Scientist: The target is the signal recognition particle protein Srp19 from a Candidatus Bathyarchaeota archaeon: MRKKRRLVFWPAYFESNNTRGEGRRVPKAQAIRSVSIGELYRAAEELELNPELKPSSAYTKKPWDRTGSVIVNKAKSKTLTTTEIASRIRSNRSKR

The starting nanobody, numbered sequentially along its chain, is: EVQLVESGGGLVQAGGSLRLSCVASGITEENTLMAWYRQPPGNERDWVATISRKNTYYADSVKGRFTVSRDNAKNTLYLQMNSLEPEDTATYYCWDMDRNIWGQGTLVTVSS

The two are predicted to dock like this:
Amino acid sequence: MRKKRRLVFWPAYFESNNTRGEGRRVPKAQAIRSVSIGELYRAAEELELNPELKPSSAYTKKPWDRTGSVIVNKAKSKTLTTTEIASRIRSNRSKR
Amino acid sequence: EVQLVESGGGLVQAGGSLRLSCVASGITEENTLMAWYRQPPGNERDWVATISRKNTYYADSVKGRFTVSRDNAKNTLYLQMNSLEPEDTATYYCWDMDRNIWGQGTLVTVSS
Repeated sequence: MRKKRRLVFWPAYFESNNTRGEGRRVPKAQAIRSVSIGELYRAAEELELNPELKPSSAYTKKPWDRTGSVIVNKAKSKTLTTTEIASRIRSNRSKR
Repeated sequence: EVQLVESGGGLVQAGGSLRLSCVASGITEENTLMAWYRQPPGNERDWVATISRKNTYYADSVKGRFTVSRDNAKNTLYLQMNSLEPEDTATYYCWDMDRNIWGQGTLVTVSS
């Protein structure tokens, strides 16, 4: 049996204050300032990705910053999923 | 503005139990991602437990002894702590992870 593929997402992927070298994975125009792990998790939950939380884990590019991470089962490409999550976080902030 | 207030800390002997509460005030949403962290004296904050809409998550050091729960009607997050050990001594904080808001903390001291 082949293992189900899983995708890992970090708040750094979406952070507008990060350069791409610091781990941002969306265009700055689609990024979010000071994105939290909770916002990431909530977006994944609302997109029905069944997220699993890995609290206190550290992103390889920022090992000193233990933000935690979110793991989802792969349903679409990581690029498309990343874009959908970013859009959802932005949408959720606009409802404030 | 959402504010979080922890309570229920105190002095307890090893093997004892405490229940911590974290009351959210202001405009709140149900089933937000909430966590308990603790800061032992002279150390950094360590993750303890997290509750989402569907799941609970625990640090290995507290599994089987601590239970996180919530009452949405009261906007209250709970941490039931059983079989307390001196190493559990810390200031305990609740954290609204969606809004990145922390409470002020409540001190738990476990004596041997």

What does the site look like?

Colleague: It spans a target helix bearing G38, Y41 and R42, a strand bearing L53, and nearby loops. The binder's E29 and D98 form salt bridges with R42, while its S52 and Y57 hydrogen-bond to Y41. Binder L33 rests against G38 and Y41, T50 and Y57 against L53, and W47 against P55. The backbone of binder M97 hydrogen-bonds to S36. All structures and binding changes here are computed predictions, not experimental observations.

Scientist: What does L33F/Y57K do?

Colleague: It is predicted to be tolerated. In CDR1, F33 keeps leucine's contact with target Y41 and trades G38 for R42. In CDR2, K57 loses tyrosine's hydrogen bond and packing. Binder W95 gains contact with target I37, but binder R53 nears the like-charged R42, so gains and losses may cancel. The starting design remains the current lead.

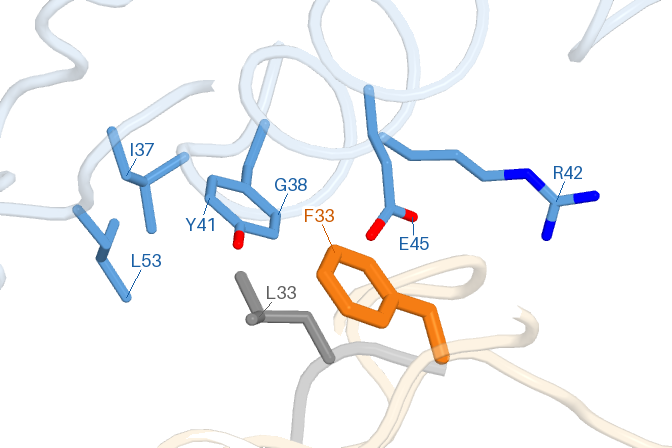
L33F near target G38, Y41 and R42, with the old side chain gray, the new one orange and target residues blue. In every panel, a dashed line is a polar contact in that particular model; the description keeps to bonds found in a majority of the models.

Scientist: And M97V/D98V, in CDR3?

Colleague: That variant is a poorer predicted binder, with no reliable placement on the target. Valine cannot reproduce D98's salt bridge to target R42, a plausible cause, though M97V may contribute.

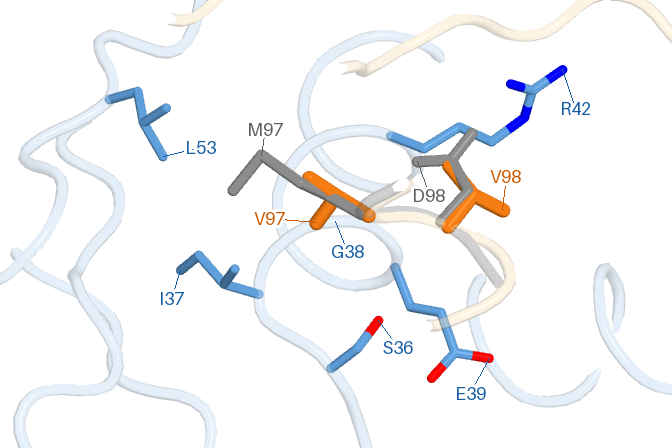
M97V/D98V laid onto the earlier pose, near target S36, I37 and R42.

Scientist: How about S52K/D98S?

Colleague: It is predicted to be damaging, and the binding geometry becomes uncertain. A long lysine replaces the small serine that bonds to target Y41, and the charge facing R42 disappears. Either could be responsible.

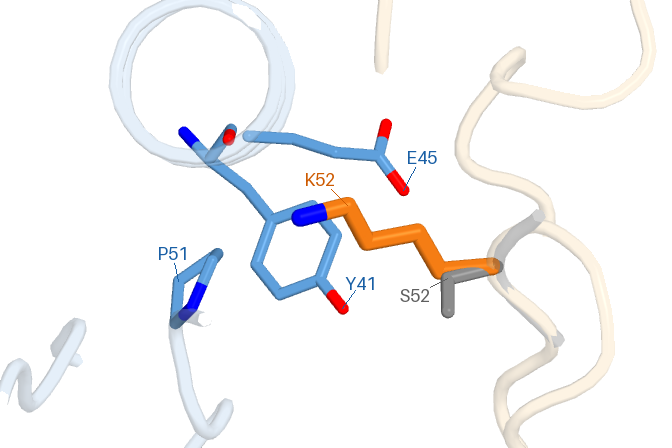
S52K laid onto the earlier pose, near target Y41 and E45.

Scientist: What happens with R53K/Y57N?

Colleague: The pair is predicted to be harmless, although the binder shifts position. Its K53 only grazes target E45, as the arginine does. N57 makes no lasting contact, suggesting that tyrosine's hold on Y41 and L53 is dispensable.

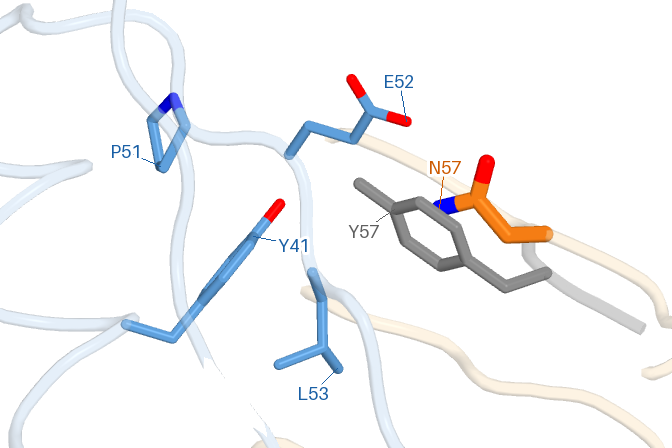
Y57N beside target Y41, P51 and L53.

Scientist: And S52N alone?

Colleague: It is predicted to be harmful, leaving no dependable pose. Serine both hydrogen-bonds to target Y41 and sits against it. Asparagine can hydrogen-bond too, so its greater size or different geometry is the likely problem.

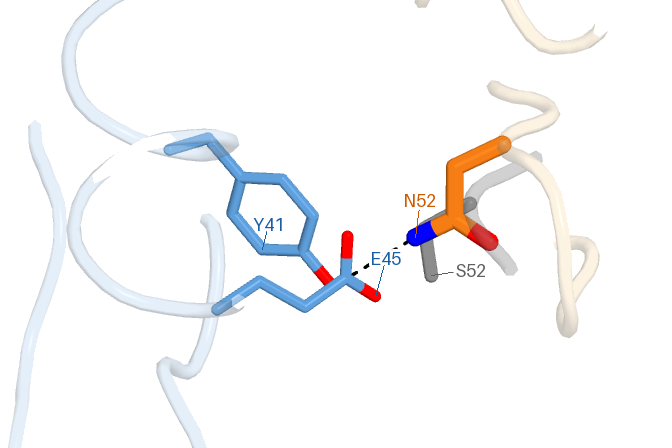
S52N beside target Y41 and E45.

Scientist: What about L33M/M97Q?

Colleague: Those edits are predicted to be tolerated. Flexible M33 keeps target G38 and Y41 and also reaches L53. Q97 touches I37 and retains the bond to S36, which comes from the binder's backbone. The extra contacts bring no clear gain.

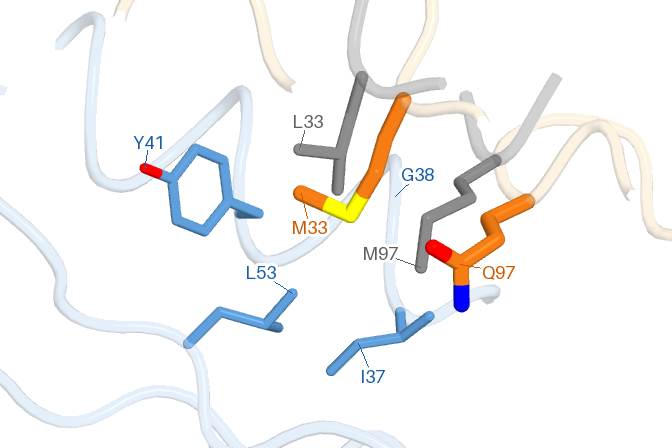
L33M/M97Q among target I37, G38, Y41 and L53.

Scientist: How does S52T/Y57H fare?

Colleague: It is a poorer predicted binder, without a trustworthy pose. Both edits alter partners of target Y41. Since other replacements of Y57 are tolerated, I suspect threonine's extra methyl group crowds position 52, but this pair cannot establish that.

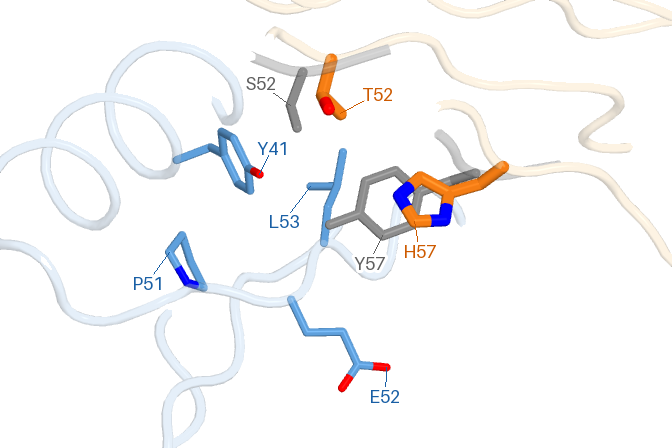
S52T/Y57H near target Y41, P51 and L53.

Scientist: And L33W/R53K?

Colleague: The combination is predicted to be damaging, and its placement is unclear. R53K appears in a tolerated variant, so suspicion falls on tryptophan, which may be too bulky for leucine's spot against target G38 and Y41.

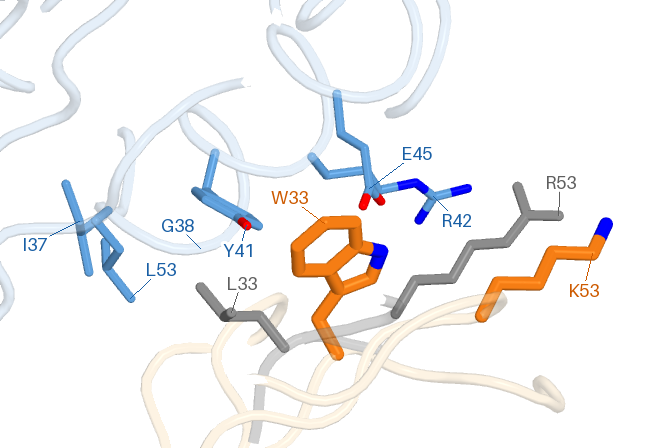
L33W/R53K near target G38, Y41, R42 and E45.

Scientist: What does N31W/S52M give?

Colleague: A poorer predicted binder, again with no convincing pose. Binder N31 only brushes target R42, whereas methionine removes S52's hydroxyl and adds bulk beside Y41. That fits a tight space at 52, though the tryptophan could also interfere.

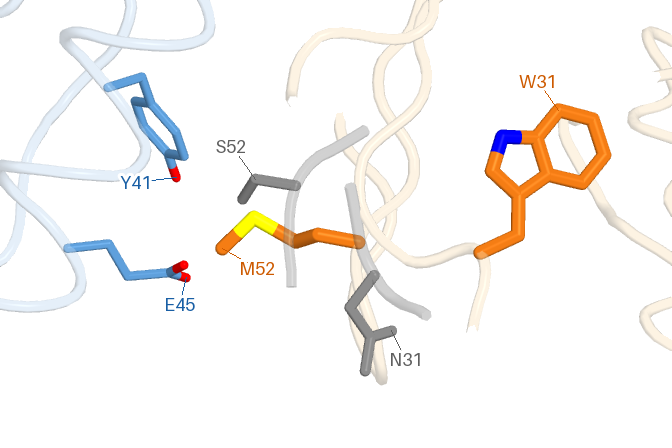
N31W/S52M near target Y41 and E45.

Scientist: What about Y57P?

Colleague: It is predicted to be harmless. Proline gives up tyrosine's contacts with target Y41 and L53, while binder K54 settles against E45. The aromatic ring at 57 appears unnecessary.

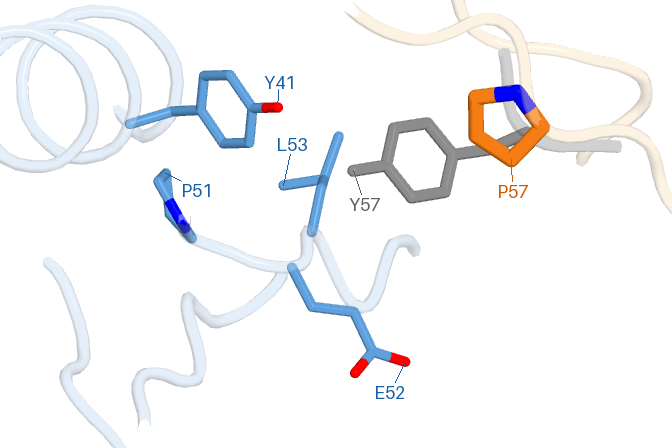
Y57P beside target Y41, P51 and L53.

Scientist: And L33M by itself?

Colleague: That edit is predicted to be tolerated. Methionine keeps target Y41 and exchanges G38 for L53. Binder R53 also meets E45, and D98 gains a backbone hydrogen bond to target R96. One greasy side chain seems to stand in for another without net benefit.

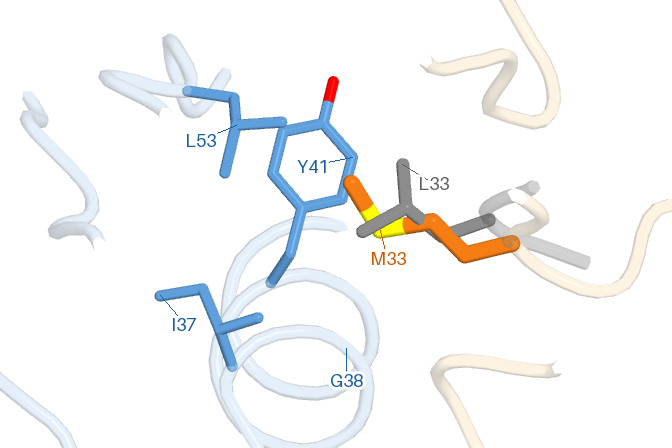
L33M among target G38, Y41 and L53.

Scientist: How about Y57R?

Colleague: Predicted binding is essentially unchanged. Arginine hydrogen-bonds to target N50 in place of Y41. Binder K54 gains a salt bridge to E48 and W95 contacts I37, yet these do not displace the current lead.

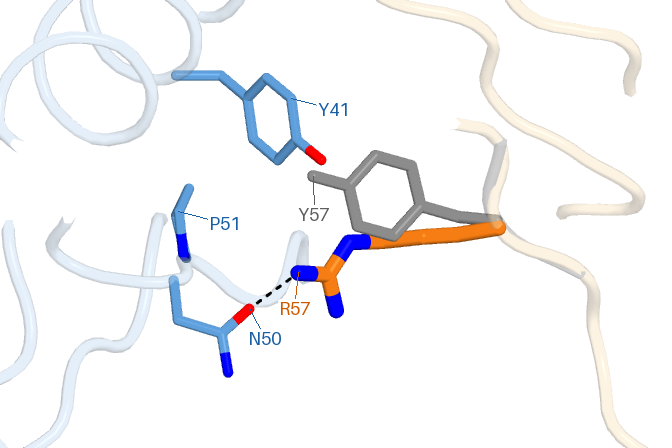
Y57R near target Y41, N50 and P51, with the old binder laid onto the new pose.

Scientist: What comes of E29D/S52K?

Colleague: It is predicted to be harmful, with no well-defined pose. Aspartate shortens the acid that pairs with target R42, and lysine again replaces the serine at Y41. Crowding at 52 would fit the earlier variants, but E29D's share is unknown.

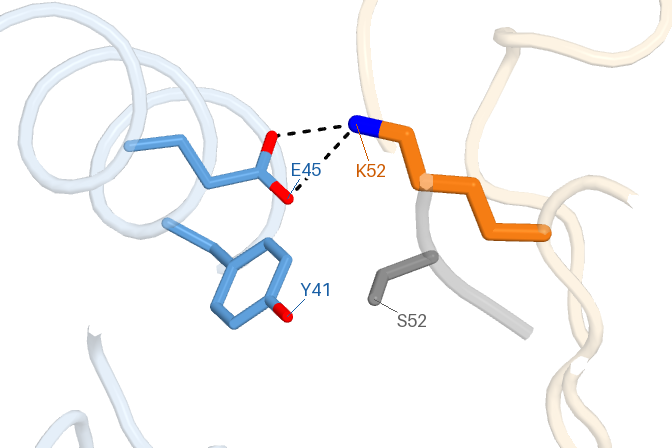
S52K beside target Y41 and E45.

Scientist: And L33N/Y57T?

Colleague: The variant is predicted to be tolerated, in a shifted pose. N33 only skims the target helix and T57 has no stable partner. Binder K54 pairing with target E48 and W95 meeting I37 may compensate. The starting design is still the current lead.

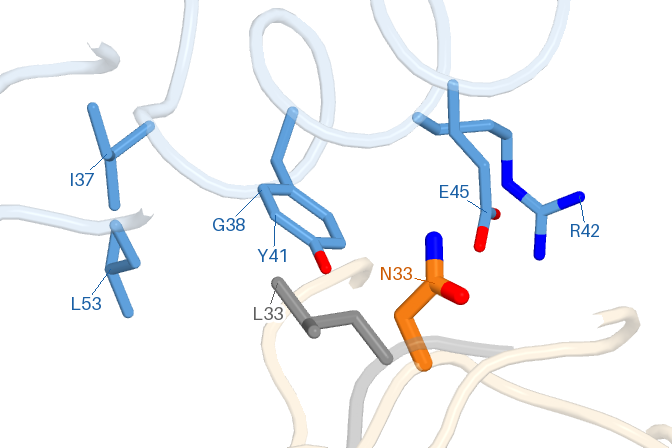
L33N near target G38, Y41, R42 and E45.

Scientist: What does D98E do?

Colleague: It is predicted to be strongly advantageous. Glutamate keeps the salt bridge to target R42, and now also packs against G38 and R42 and makes a backbone hydrogen bond to S36. One extra methylene probably lets the acid reach its partner while the loop sits snugly against the helix. This becomes the current lead.

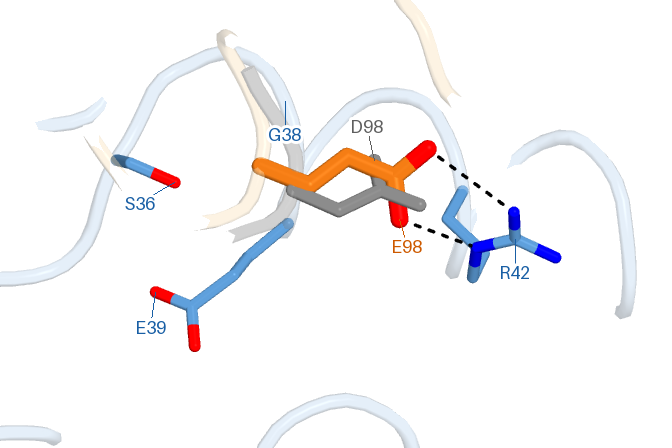
D98E beside target S36, G38 and R42.

Scientist: What if T32A/T50Y is added?

Colleague: That gives a better predicted binder, and both edits carry forward. A32, like threonine, hardly contacts target R42. Y50 keeps T50's contact with L53, hydrogen-bonds to that residue's backbone and extends to P55. Binder M97 gains L53 and E98 gains E39, while Y57 loses L53 and binder R99 approaches the like-charged target R96. Tyrosine's ring and hydroxyl plausibly drive the gain, although neither edit is tested alone.

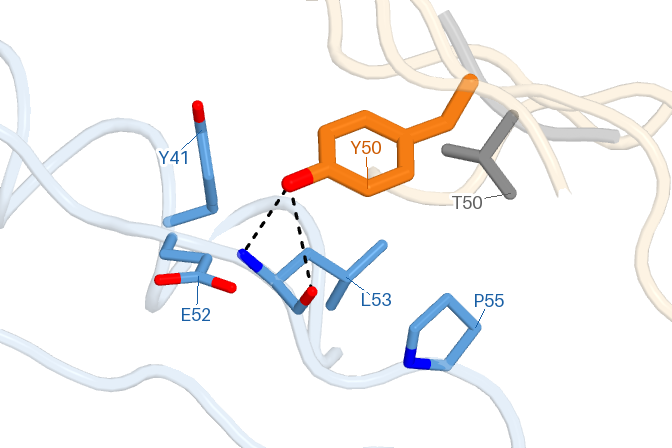
T50Y beside target Y41, L53 and P55.

Scientist: And N55R/Y57H on top?

Colleague: The pair is predicted to be helpful and joins the current lead. Binder N55 has no steady partner, but arginine lies along target E52, forms a salt bridge with it, and hydrogen-bonds to N50 and the backbone of P51. Position 57 stays disengaged before and after, and binder R99's unfavorable approach to target R96 disappears. The long, positive R55 is the likelier contributor, though the edits come together.

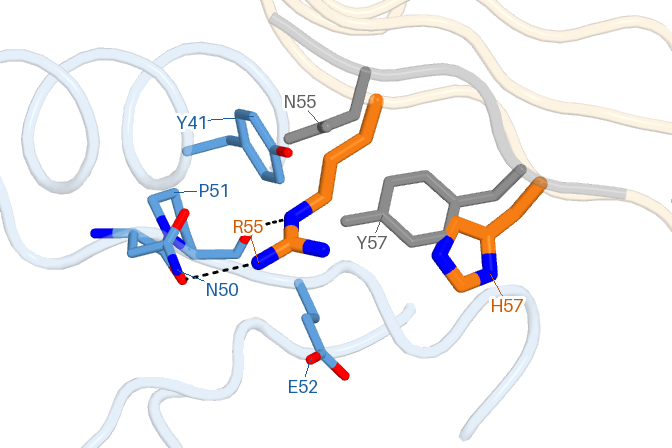
N55R/Y57H near target N50, P51 and E52.

Scientist: How does E30V/L33S fare?

Colleague: It is predicted to be severely damaging. V30 loses E30's backbone hydrogen bond to target R42. Small, polar S33 only grazes Y41, where leucine covers G38, Y41 and L53. Binder R55, M97 and E98 also shed contacts, and new ones from E29 to R42 and K54 to E45 do not make up for it. Lost packing may matter, but asparagine at 33 is tolerated in an earlier variant, so serine cannot take all the blame.

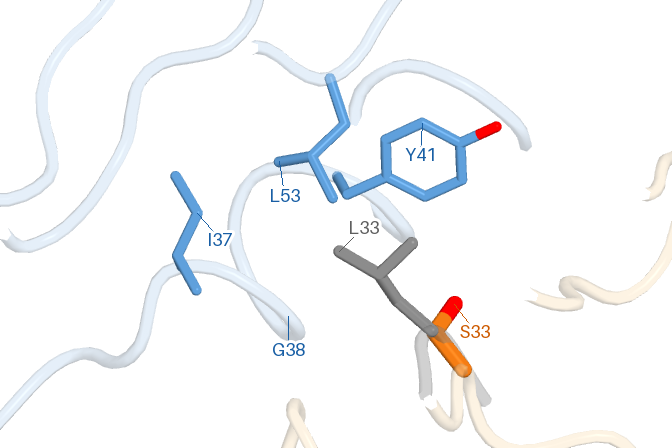
L33S near target G38, Y41 and L53.

Scientist: Which design comes out best overall?

Colleague: The one carrying T32A/T50Y/N55R/Y57H/D98E, a far better predicted binder than the start, with a confidently modelled interface. Its sequence is: EVQLVESGGGLVQAGGSLRLSCVASGITEENALMAWYRQPPGNERDWVAYISRKRTHYADSVKGRFTVSRDNAKNTLYLQMNSLEPEDTATYYCWDMERNIWGQGTLVTVSS

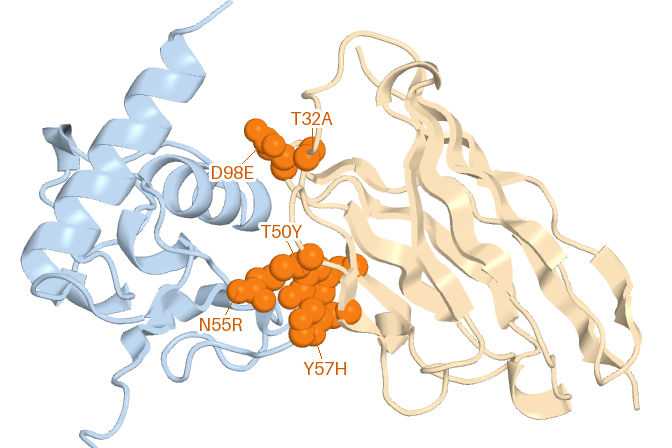
The final complex, with the target pale blue, the binder pale orange and side chains that differ from the start as orange spheres.

Scientist: So what does this target want from a binder?

Colleague: The predictions favor glutamate at binder position 98, pairing with target R42 and packing along the helix, and serine at 52 against Y41. They also favor, on evidence from paired edits, tyrosine at 50 across L53 and P55, and arginine at 55 facing N50, P51 and E52. Binder L33, W47 and M97 supply the surrounding nonpolar contact. Position 57 accepts many side chains, and 33 allows some variety.

The predictions argue against enlarging S52. With less certainty about the individual edits, they also disfavor removing the acid at 98, placing tryptophan at 33, and replacing E30 and L33 together with valine and serine.